# A nanobody against bacterial single-stranded DNA-binding protein

Target, single-stranded DNA-binding protein (SSB): MARTLNKVMLIGNVGRDPEIRYTPSGVPVASIRLATNEYSRDSEGQLQEYTEWHSIVAWRQLAEMAERLIQQGTKLYVEGRIRSRSYEDSSGTKRTSYEIIADSIIVLSGRKDATAPGEQASDSAEESTGGDVPF

Starting nanobody: QVQLVESGGGLVRPGGSLRLSCAASGSTSGISDMGWYRQAPGKQRELVARIYVGKGPRYADSVKGRFTISRDNAKNAVYLQMNSLKPEDTAVYYCNAGFWEYPTVDYWGQGTQVTVSS

Predicted complex (target, then binder):
């Protein structure tokens, strides 16, 4: 068959609590906003931080895990595949969204269910993305 | 495709009540959930309450027991009854609708101001 590859791998921080939705038959799907940061120097030598926002879609068991374990600030490893989708916004304008359909999600730190003292219970700004999260 | 219109915001004294309304129009047949978010000046937008087709409501911890979300499926409308209001509830309240087919795409209303002060 066709020999192609569609693979995305990301490590980043979750920008807000995941949105969990359900199909009419009750199958869960989660929407996760994940930030990755890159650094470069401008023409004056000043360090500039660029944040790229990724839209992660998680189905079924991954959606259930996301609801239970993922919150704003959680650090994730995500791998999956990229897919574009067309939709109309509230003004009727045609838009394109780029989604990463998750195949695997590993929680690296900041788990929602971590209540004991320690790094995993951190809602700390040090692991958050900072600033406004684009919706 | 979908347009959301909020109403019912205003100025109220602490301990008072307000009821917010949000009506959806347009291509509404695929809406899987509707809810309310709020944003106070200088803060991030946060979930207040959300209700799903076929599931019970979810609430932020800060509003449990004081706020009640309800839905009228025939009107594609969602309501937020806000009781025992506190100054920290002061914010712009935004209606939100989601679709399971487009889980990364949110539809937002323009927002309605709620101010709780003496």
């Amino acid at each position: 068959m066709a020999r192609t590859l569609n693979k995305v791998m990301l490590i980043g921080n979750v920008g807000r609590d995941p949105e969990i939705r359900y199909t009419p038959s009750g199958v869960p799907v989660a929407s996760i906003r994940l930030a990755t940061n890159e650094y470069s120097r401008d023409s004056e030598g000043q360090l500039q931080e660029y944040t790229e926002w990724h839209s992660i879609v998680a189905w079924r068991q991954l959606a259930e895990m996301a609801e239970r374990l993922i919150q704003q600030g959680t650090k994730l490893y995500v791998e999956g595949r990229i897919r574009s989708r067309s939709y109309e916004d509230s003004s009727g304008t045609k838009r394109t969204s780029y989604e990463i359909i998750a195949d695997s999600i590993i929680v690296l730190s900041g788990r929602k269910d971590a209540t004991a003292p320690g790094e995993q219970a951190s809602d700390s700004a040090e692991e958050s993305t900072g600033g406004d999260v684009p919706f | 495709q979908v347009q959301l219109v909020e109403s019912g915001g205003g100025l109220v004294r602490p301990g008072g009540s307000l009821r917010l309304s949000c009506a959806a129009s347009g291509s509404t047949s695929g809406i899987s959930d509707m809810g309310w978010y709020r944003q106070a000046p200088g803060k991030q937008r946060e979930l207040v309450a959300r209700i799903y087709v076929g599931k019970g409501p979810r609430y932020a911890d800060s509003v449990k027991g004081r706020f009640t979300i309800s839905r009228d499926n025939a009107k594609n409308a969602v309501y937020l009854q806000m009781n025992s209001l506190k100054p920290e509830d002061t914010a712009v309240y935004y209606c939100n609708a989601g679709f399971w087919e487009y889980p990364t795409v949110d539809y937002w209303g323009q927002g309605t101001q709620v101010t709780v002060s003496s």

SSB coats exposed single-stranded DNA during replication and repair. Structures and binding changes here are all computed, not measured, so whether any design really binds is unknown. Both chains are numbered sequentially, not by an antibody scheme.

The site centres on the target strand from E19 to G26, flanked by strand residues such as V29, S55, V57, R85, Y87 and E99. It mixes charges (R16, R21 and R85 against E19, E67, E88 and E99) with greasy patches. In the starting model, the nanobody's CDR3 makes most of the contacts: W100 lies against Y22, T23, P24 and W59, P103 against V29 and V57, and T104 meets E99. From CDR1, D33 forms a salt bridge with R21. From CDR2, R50 pairs with E19 and K55 rests on Y22.

## F99H

This substitution is in CDR3. F99 sits at the edge of the interface, making only slight contact with the target's R21.

The design is predicted to improve binding and becomes the running best. H99 touches R21 no more than F99 did. Elsewhere, V2 gains a backbone H-bond to S90 while Y107 loses its bond to the backbone of E88, so the contacts don't clearly explain the gain.

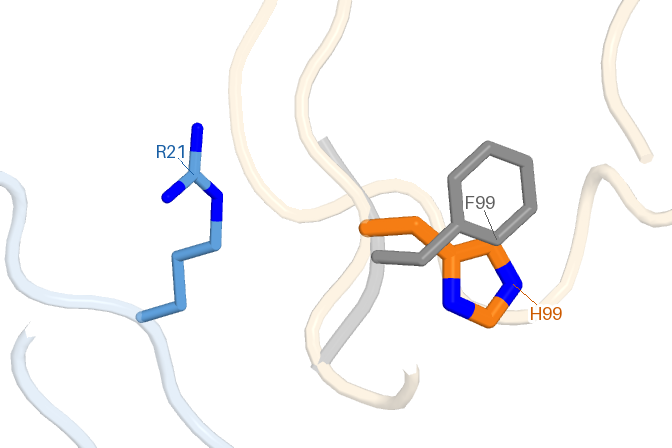
F99H in CDR3, with the old side chain in gray, the new one in orange and the target's R21 in blue. Here and below, any dashes link polar atoms that lie close in one sampled model; some don't hold up in repeat predictions, and the text doesn't count them.

## Y52W

Y52, in CDR2, only grazes the target's E19 and I20. Tryptophan is larger and still aromatic.

Predicted binding is stronger again, and W52 is carried forward. It packs on Y22 and H-bonds to the backbone of I20, while S32 gains an H-bond to the backbone of Y22. R50 and K55 lose salt bridges with E19 and E67. The likely reason is the wider aromatic surface against Y22.

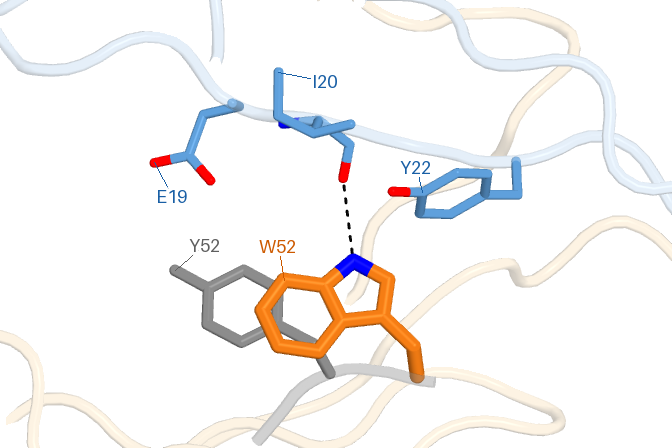
Y52W in CDR2, near the target's E19, I20 and Y22.

## H99E

Position 99 changes again, from histidine to a negatively charged glutamate. H99 has only its light contact with R21.

Predicted binding is far weaker, and H99 stays. E99 brushes R21 and R85, yet Q1 comes away from E88, Y102 from Y87, and E101 loses its backbone H-bond to R85. Opposite charges nearby should attract, so charge alone doesn't account for the drop; the lost neighbouring contacts may.

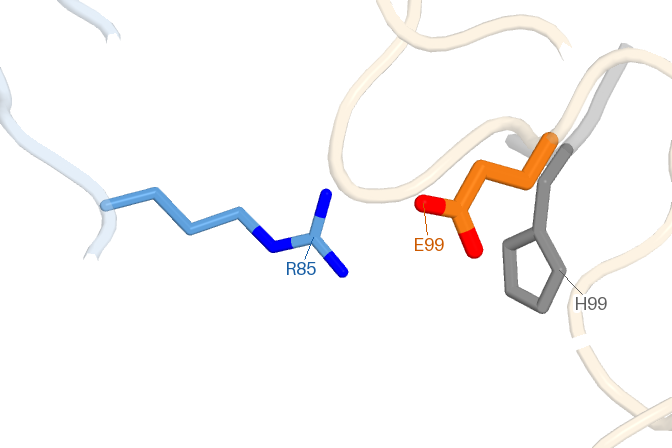
H99E in CDR3, near the target's R85.

## S32Q + K55R

S32, in CDR1, packs on R21 and H-bonds to the backbone of Y22. K55, in CDR2, packs on Y22. One becomes longer; the other keeps its positive charge.

Together they are predicted to impair binding, and neither is kept. Q32 holds the old contacts and adds packing on Y22. R55 leaves Y22 for a salt bridge with E67, and Q1 loses E88. The design can't say which substitution costs more, and the contacts show no plain cause.

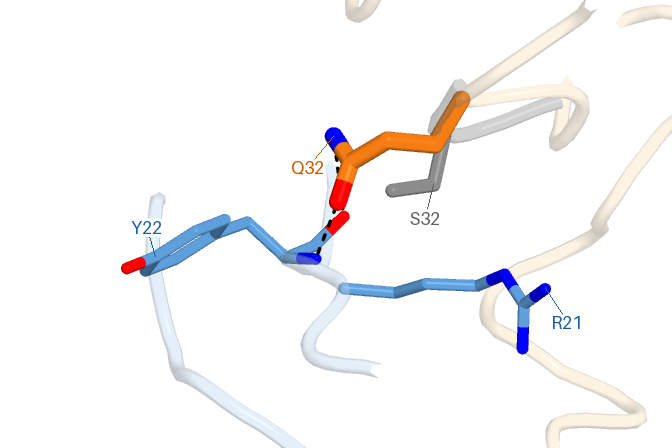
S32Q, from the design that also carries K55R, near the target's R21 and Y22.

## K55R + D106N

K55R returns, now paired with a change in CDR3. K55 packs on Y22; D106 forms salt bridges with R16 and R21.

This pair is predicted to improve binding, and both substitutions join the running best. R55 still packs on Y22, while N106 gives up the two arginines for an H-bond to E19. Removing a negative charge close to E19 may help, but the two changes came together and share the credit.

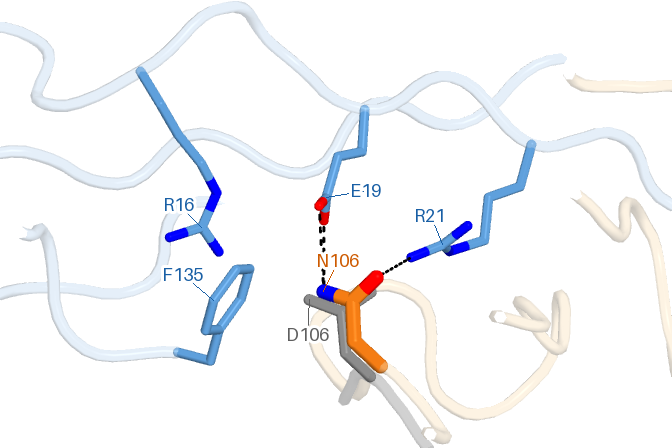
D106N, from the design that also carries K55R, near the target's R16, E19, R21 and F135.

## Y102L

Y102, in CDR3, packs on R85 and Y87. Leucine keeps a greasy side chain but drops the ring and hydroxyl.

Predicted binding is essentially unchanged, so Y102 stays. L102 packs on the same two residues, and T104 gains an H-bond to S97. Apparently greasy bulk is enough here, without an aromatic ring.

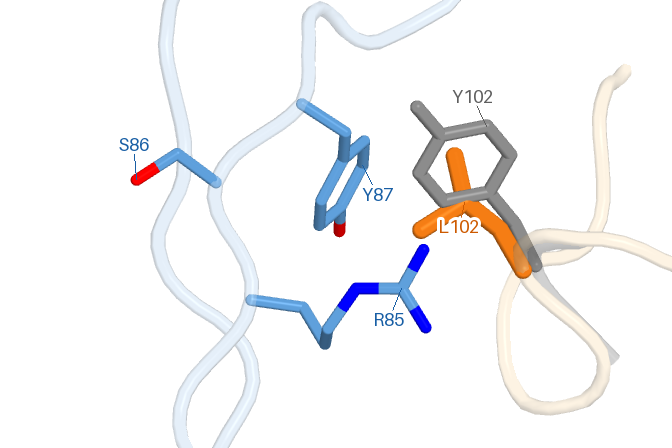
Y102L in CDR3, near the target's R85, S86 and Y87.

## V105I

V105, also in CDR3, packs on Y87. Isoleucine is one carbon larger.

The prediction hardly moves, and V105 stays. I105 packs on Y87 just as valine did, so the extra carbon seems to add nothing useful.

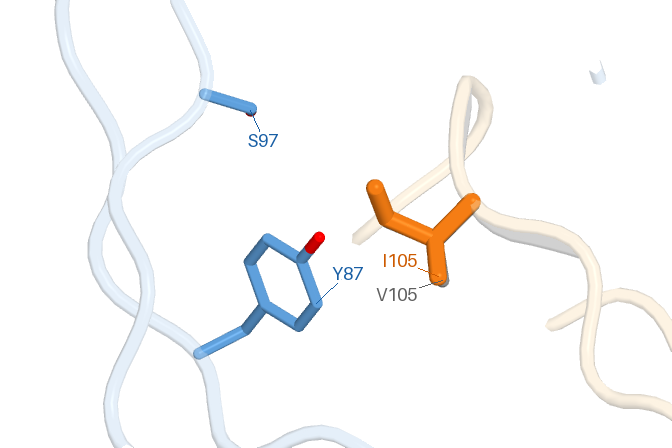
V105I in CDR3, near the target's Y87 and S97.

## T104E

T104 packs on S55 and E99 and H-bonds to E99. Glutamate is longer and negatively charged.

Predicted binding is much weaker, and the running best keeps T104. E104 now sits close to E99, and its neighbours suffer too: V105 leaves Y87 and W108 leaves F135. Repulsion between two negative charges is the likely cause, and new R55 contacts with Y22 and E67 don't make up for it.

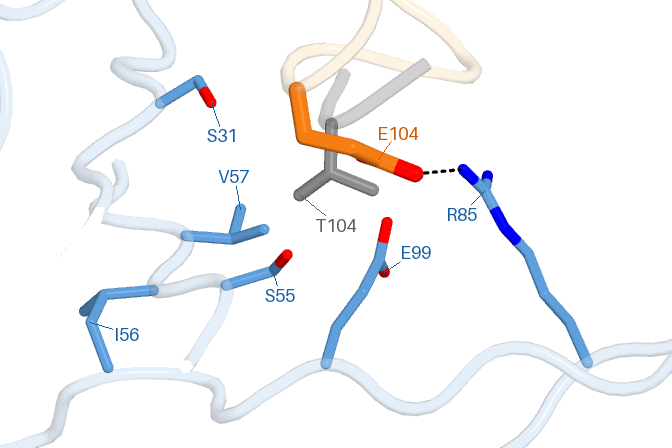
T104E in CDR3, near the target's S31, S55, I56, V57, R85 and E99.

## W52Y

This substitution puts tyrosine back at position 52, where W52 packs on Y22 and H-bonds to the backbone of I20.

It is predicted to impair binding severely, so W52 remains. Y52 H-bonds to E19 but loses both tryptophan contacts, and S32 loses its bond to Y22. This agrees with Y52W: the larger aromatic surface seems to matter.

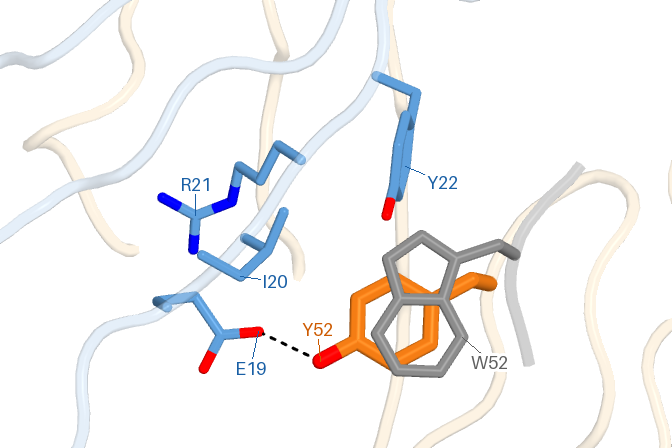
W52Y in CDR2, near the target's E19, I20, R21 and Y22.

## W52Y + N106D

Here W52Y is joined by the return of aspartate at 106, where N106 H-bonds to E19.

Predicted binding is again far weaker, and neither substitution is adopted. D106 recovers its salt bridges with R16 and R21, and R50 pairs with E19, but Y52 barely reaches E19 and I20. Since W52Y alone also falls far, the restored charge pairs evidently don't rescue it.

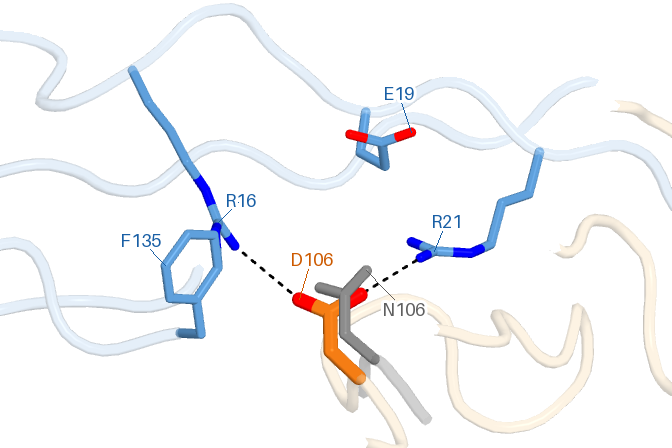
N106D, from the design that also carries W52Y, near the target's R16, E19, R21 and F135.

## H99M

H99 still makes only light contact with R21. Methionine is greasy, flexible and uncharged.

There is no real predicted change, and H99 stays. M99 touches R21 as lightly as before, and new H-bonds from Q3, T104 and Y107 bring no visible benefit. Histidine's polarity therefore seems not to be essential.

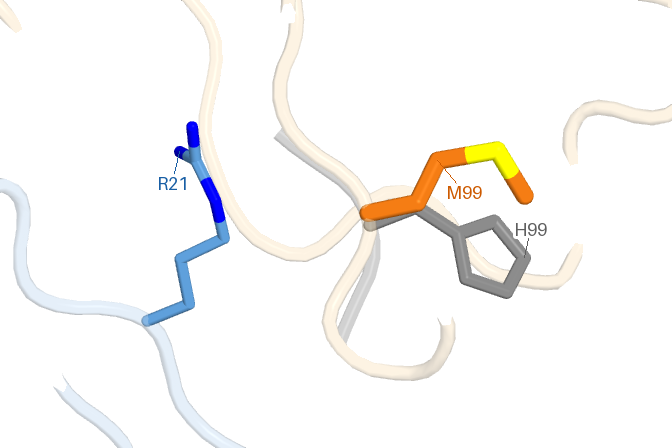
H99M in CDR3, near the target's R21.

## D33T

D33, in CDR1, forms a salt bridge with R21. Threonine is similar in size but uncharged.

The design is predicted to bind less well, and D33 is retained. T33 packs on R21 without a salt bridge, and N106 loses its H-bond to E19. Several new backbone H-bonds don't compensate. Losing the negative charge opposite R21 is the probable reason.

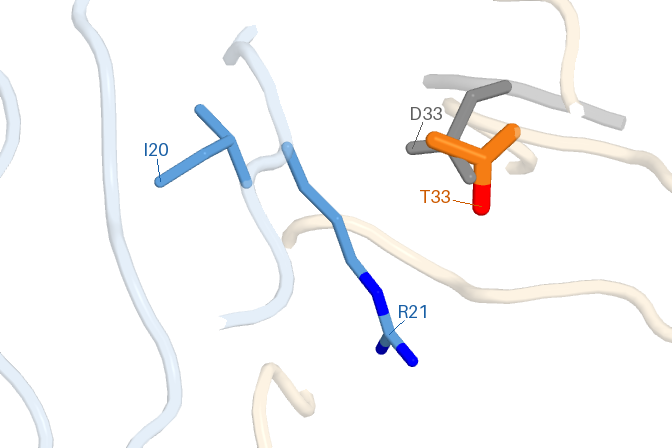
D33T in CDR1, near the target's I20 and R21.

## P103I

P103, in CDR3, packs on V29 and V57, and its backbone H-bonds to R21. Isoleucine is also greasy, but more flexible.

Predicted binding drops sharply, and P103 stays. I103 packs on R21, V29, A30 and S31 but loses V57 and the backbone H-bond. Greasiness alone evidently isn't enough; proline's compact, rigid shape may suit this spot.

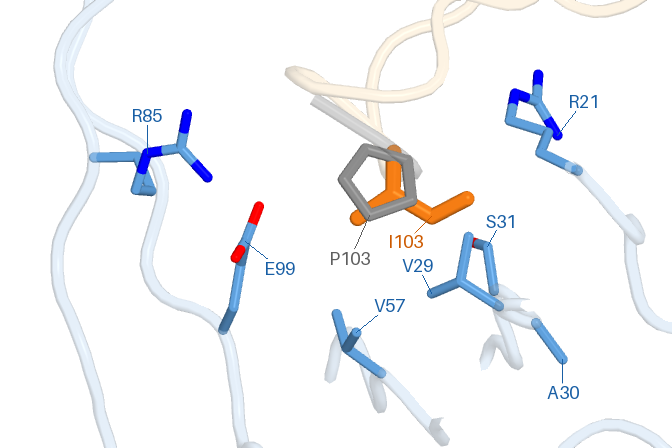
P103I in CDR3, near the target's R21, V29, A30, S31, V57, R85 and E99.

## T104Q

Position 104 is tried with glutamine, longer than threonine but neutral. T104 packs on S55 and E99 and H-bonds to E99.

Predicted binding is weaker, though less drastically than with T104E, and T104 stays. Q104 H-bonds to S31 and the backbone of I56 but gives up E99. With no charge to blame, the extra length is a likely problem.

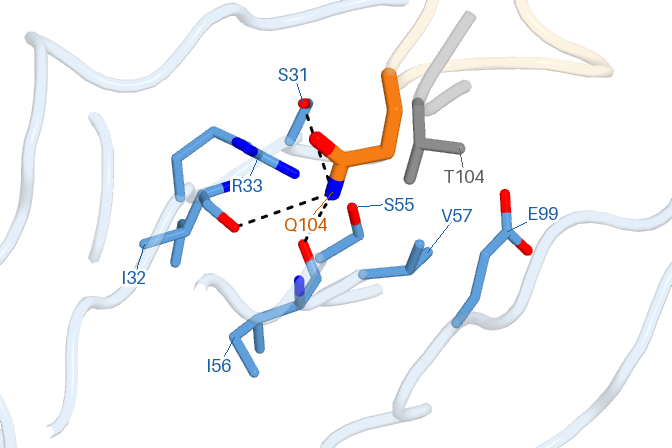
T104Q in CDR3, near the target's S31, I32, R33, S55, I56, V57 and E99.

## S32R + G98H

S32 packs on R21 and H-bonds to the backbone of Y22. G98, in CDR3, sits lightly beside R21. Both gain large side chains.

Predicted binding is far weaker, and the running best is unchanged. The model settles on no reliable placement for the nanobody, so there are no new contacts to read. Added bulk, or arginine's positive charge near R21, could be responsible; the pair doesn't separate them.

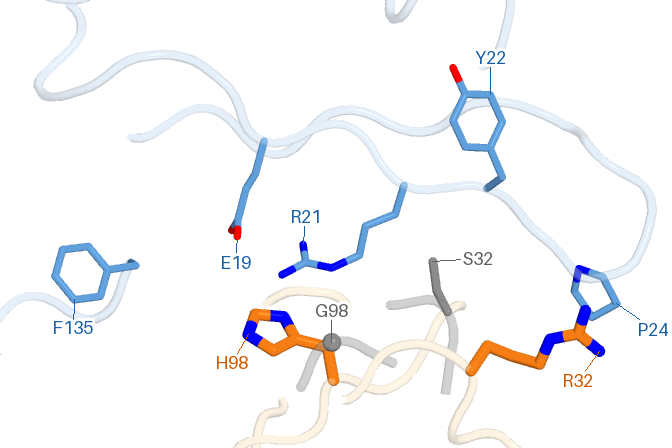
S32R + G98H, near the target's E19, R21, Y22, P24 and F135.

## The best design

The overall best carries F99H, Y52W, K55R and D106N, and its predicted binding is far stronger than the starting nanobody's.

Final nanobody: QVQLVESGGGLVRPGGSLRLSCAASGSTSGISDMGWYRQAPGKQRELVARIWVGRGPRYADSVKGRFTISRDNAKNAVYLQMNSLKPEDTAVYYCNAGHWEYPTVNYWGQGTQVTVSS

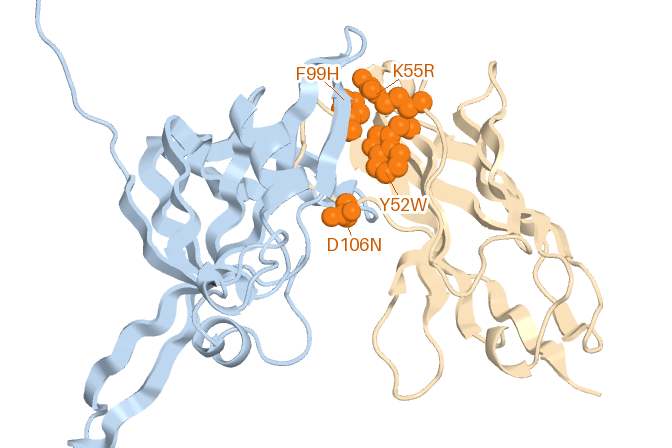
The whole final complex, with the target in pale blue, the nanobody in pale orange and the substituted side chains as orange spheres.

## What this target wants from a binder

The predictions favor a broad aromatic side chain at 52, facing Y22 and I20; tryptophan beats tyrosine in both directions. They favor a negative charge at 33 opposite R21, and a small, neutral threonine at 104 beside E99, where glutamate is strongly disfavored and glutamine also loses. Proline at 103, against V29 and V57, does much better than isoleucine.

Other positions are more tolerant. At 102 and 105, greasy side chains of somewhat different size or shape serve about equally well near Y87. At 99, histidine and methionine are equivalent and histidine beats phenylalanine, but glutamate is best avoided, for reasons the contacts leave open.

Some lessons stay tentative. Arginine at 55 and asparagine at 106 help as a pair, with neither credited alone. Larger side chains at 32 appear only in weaker designs, each with a second substitution, so keeping serine there is the cautious choice.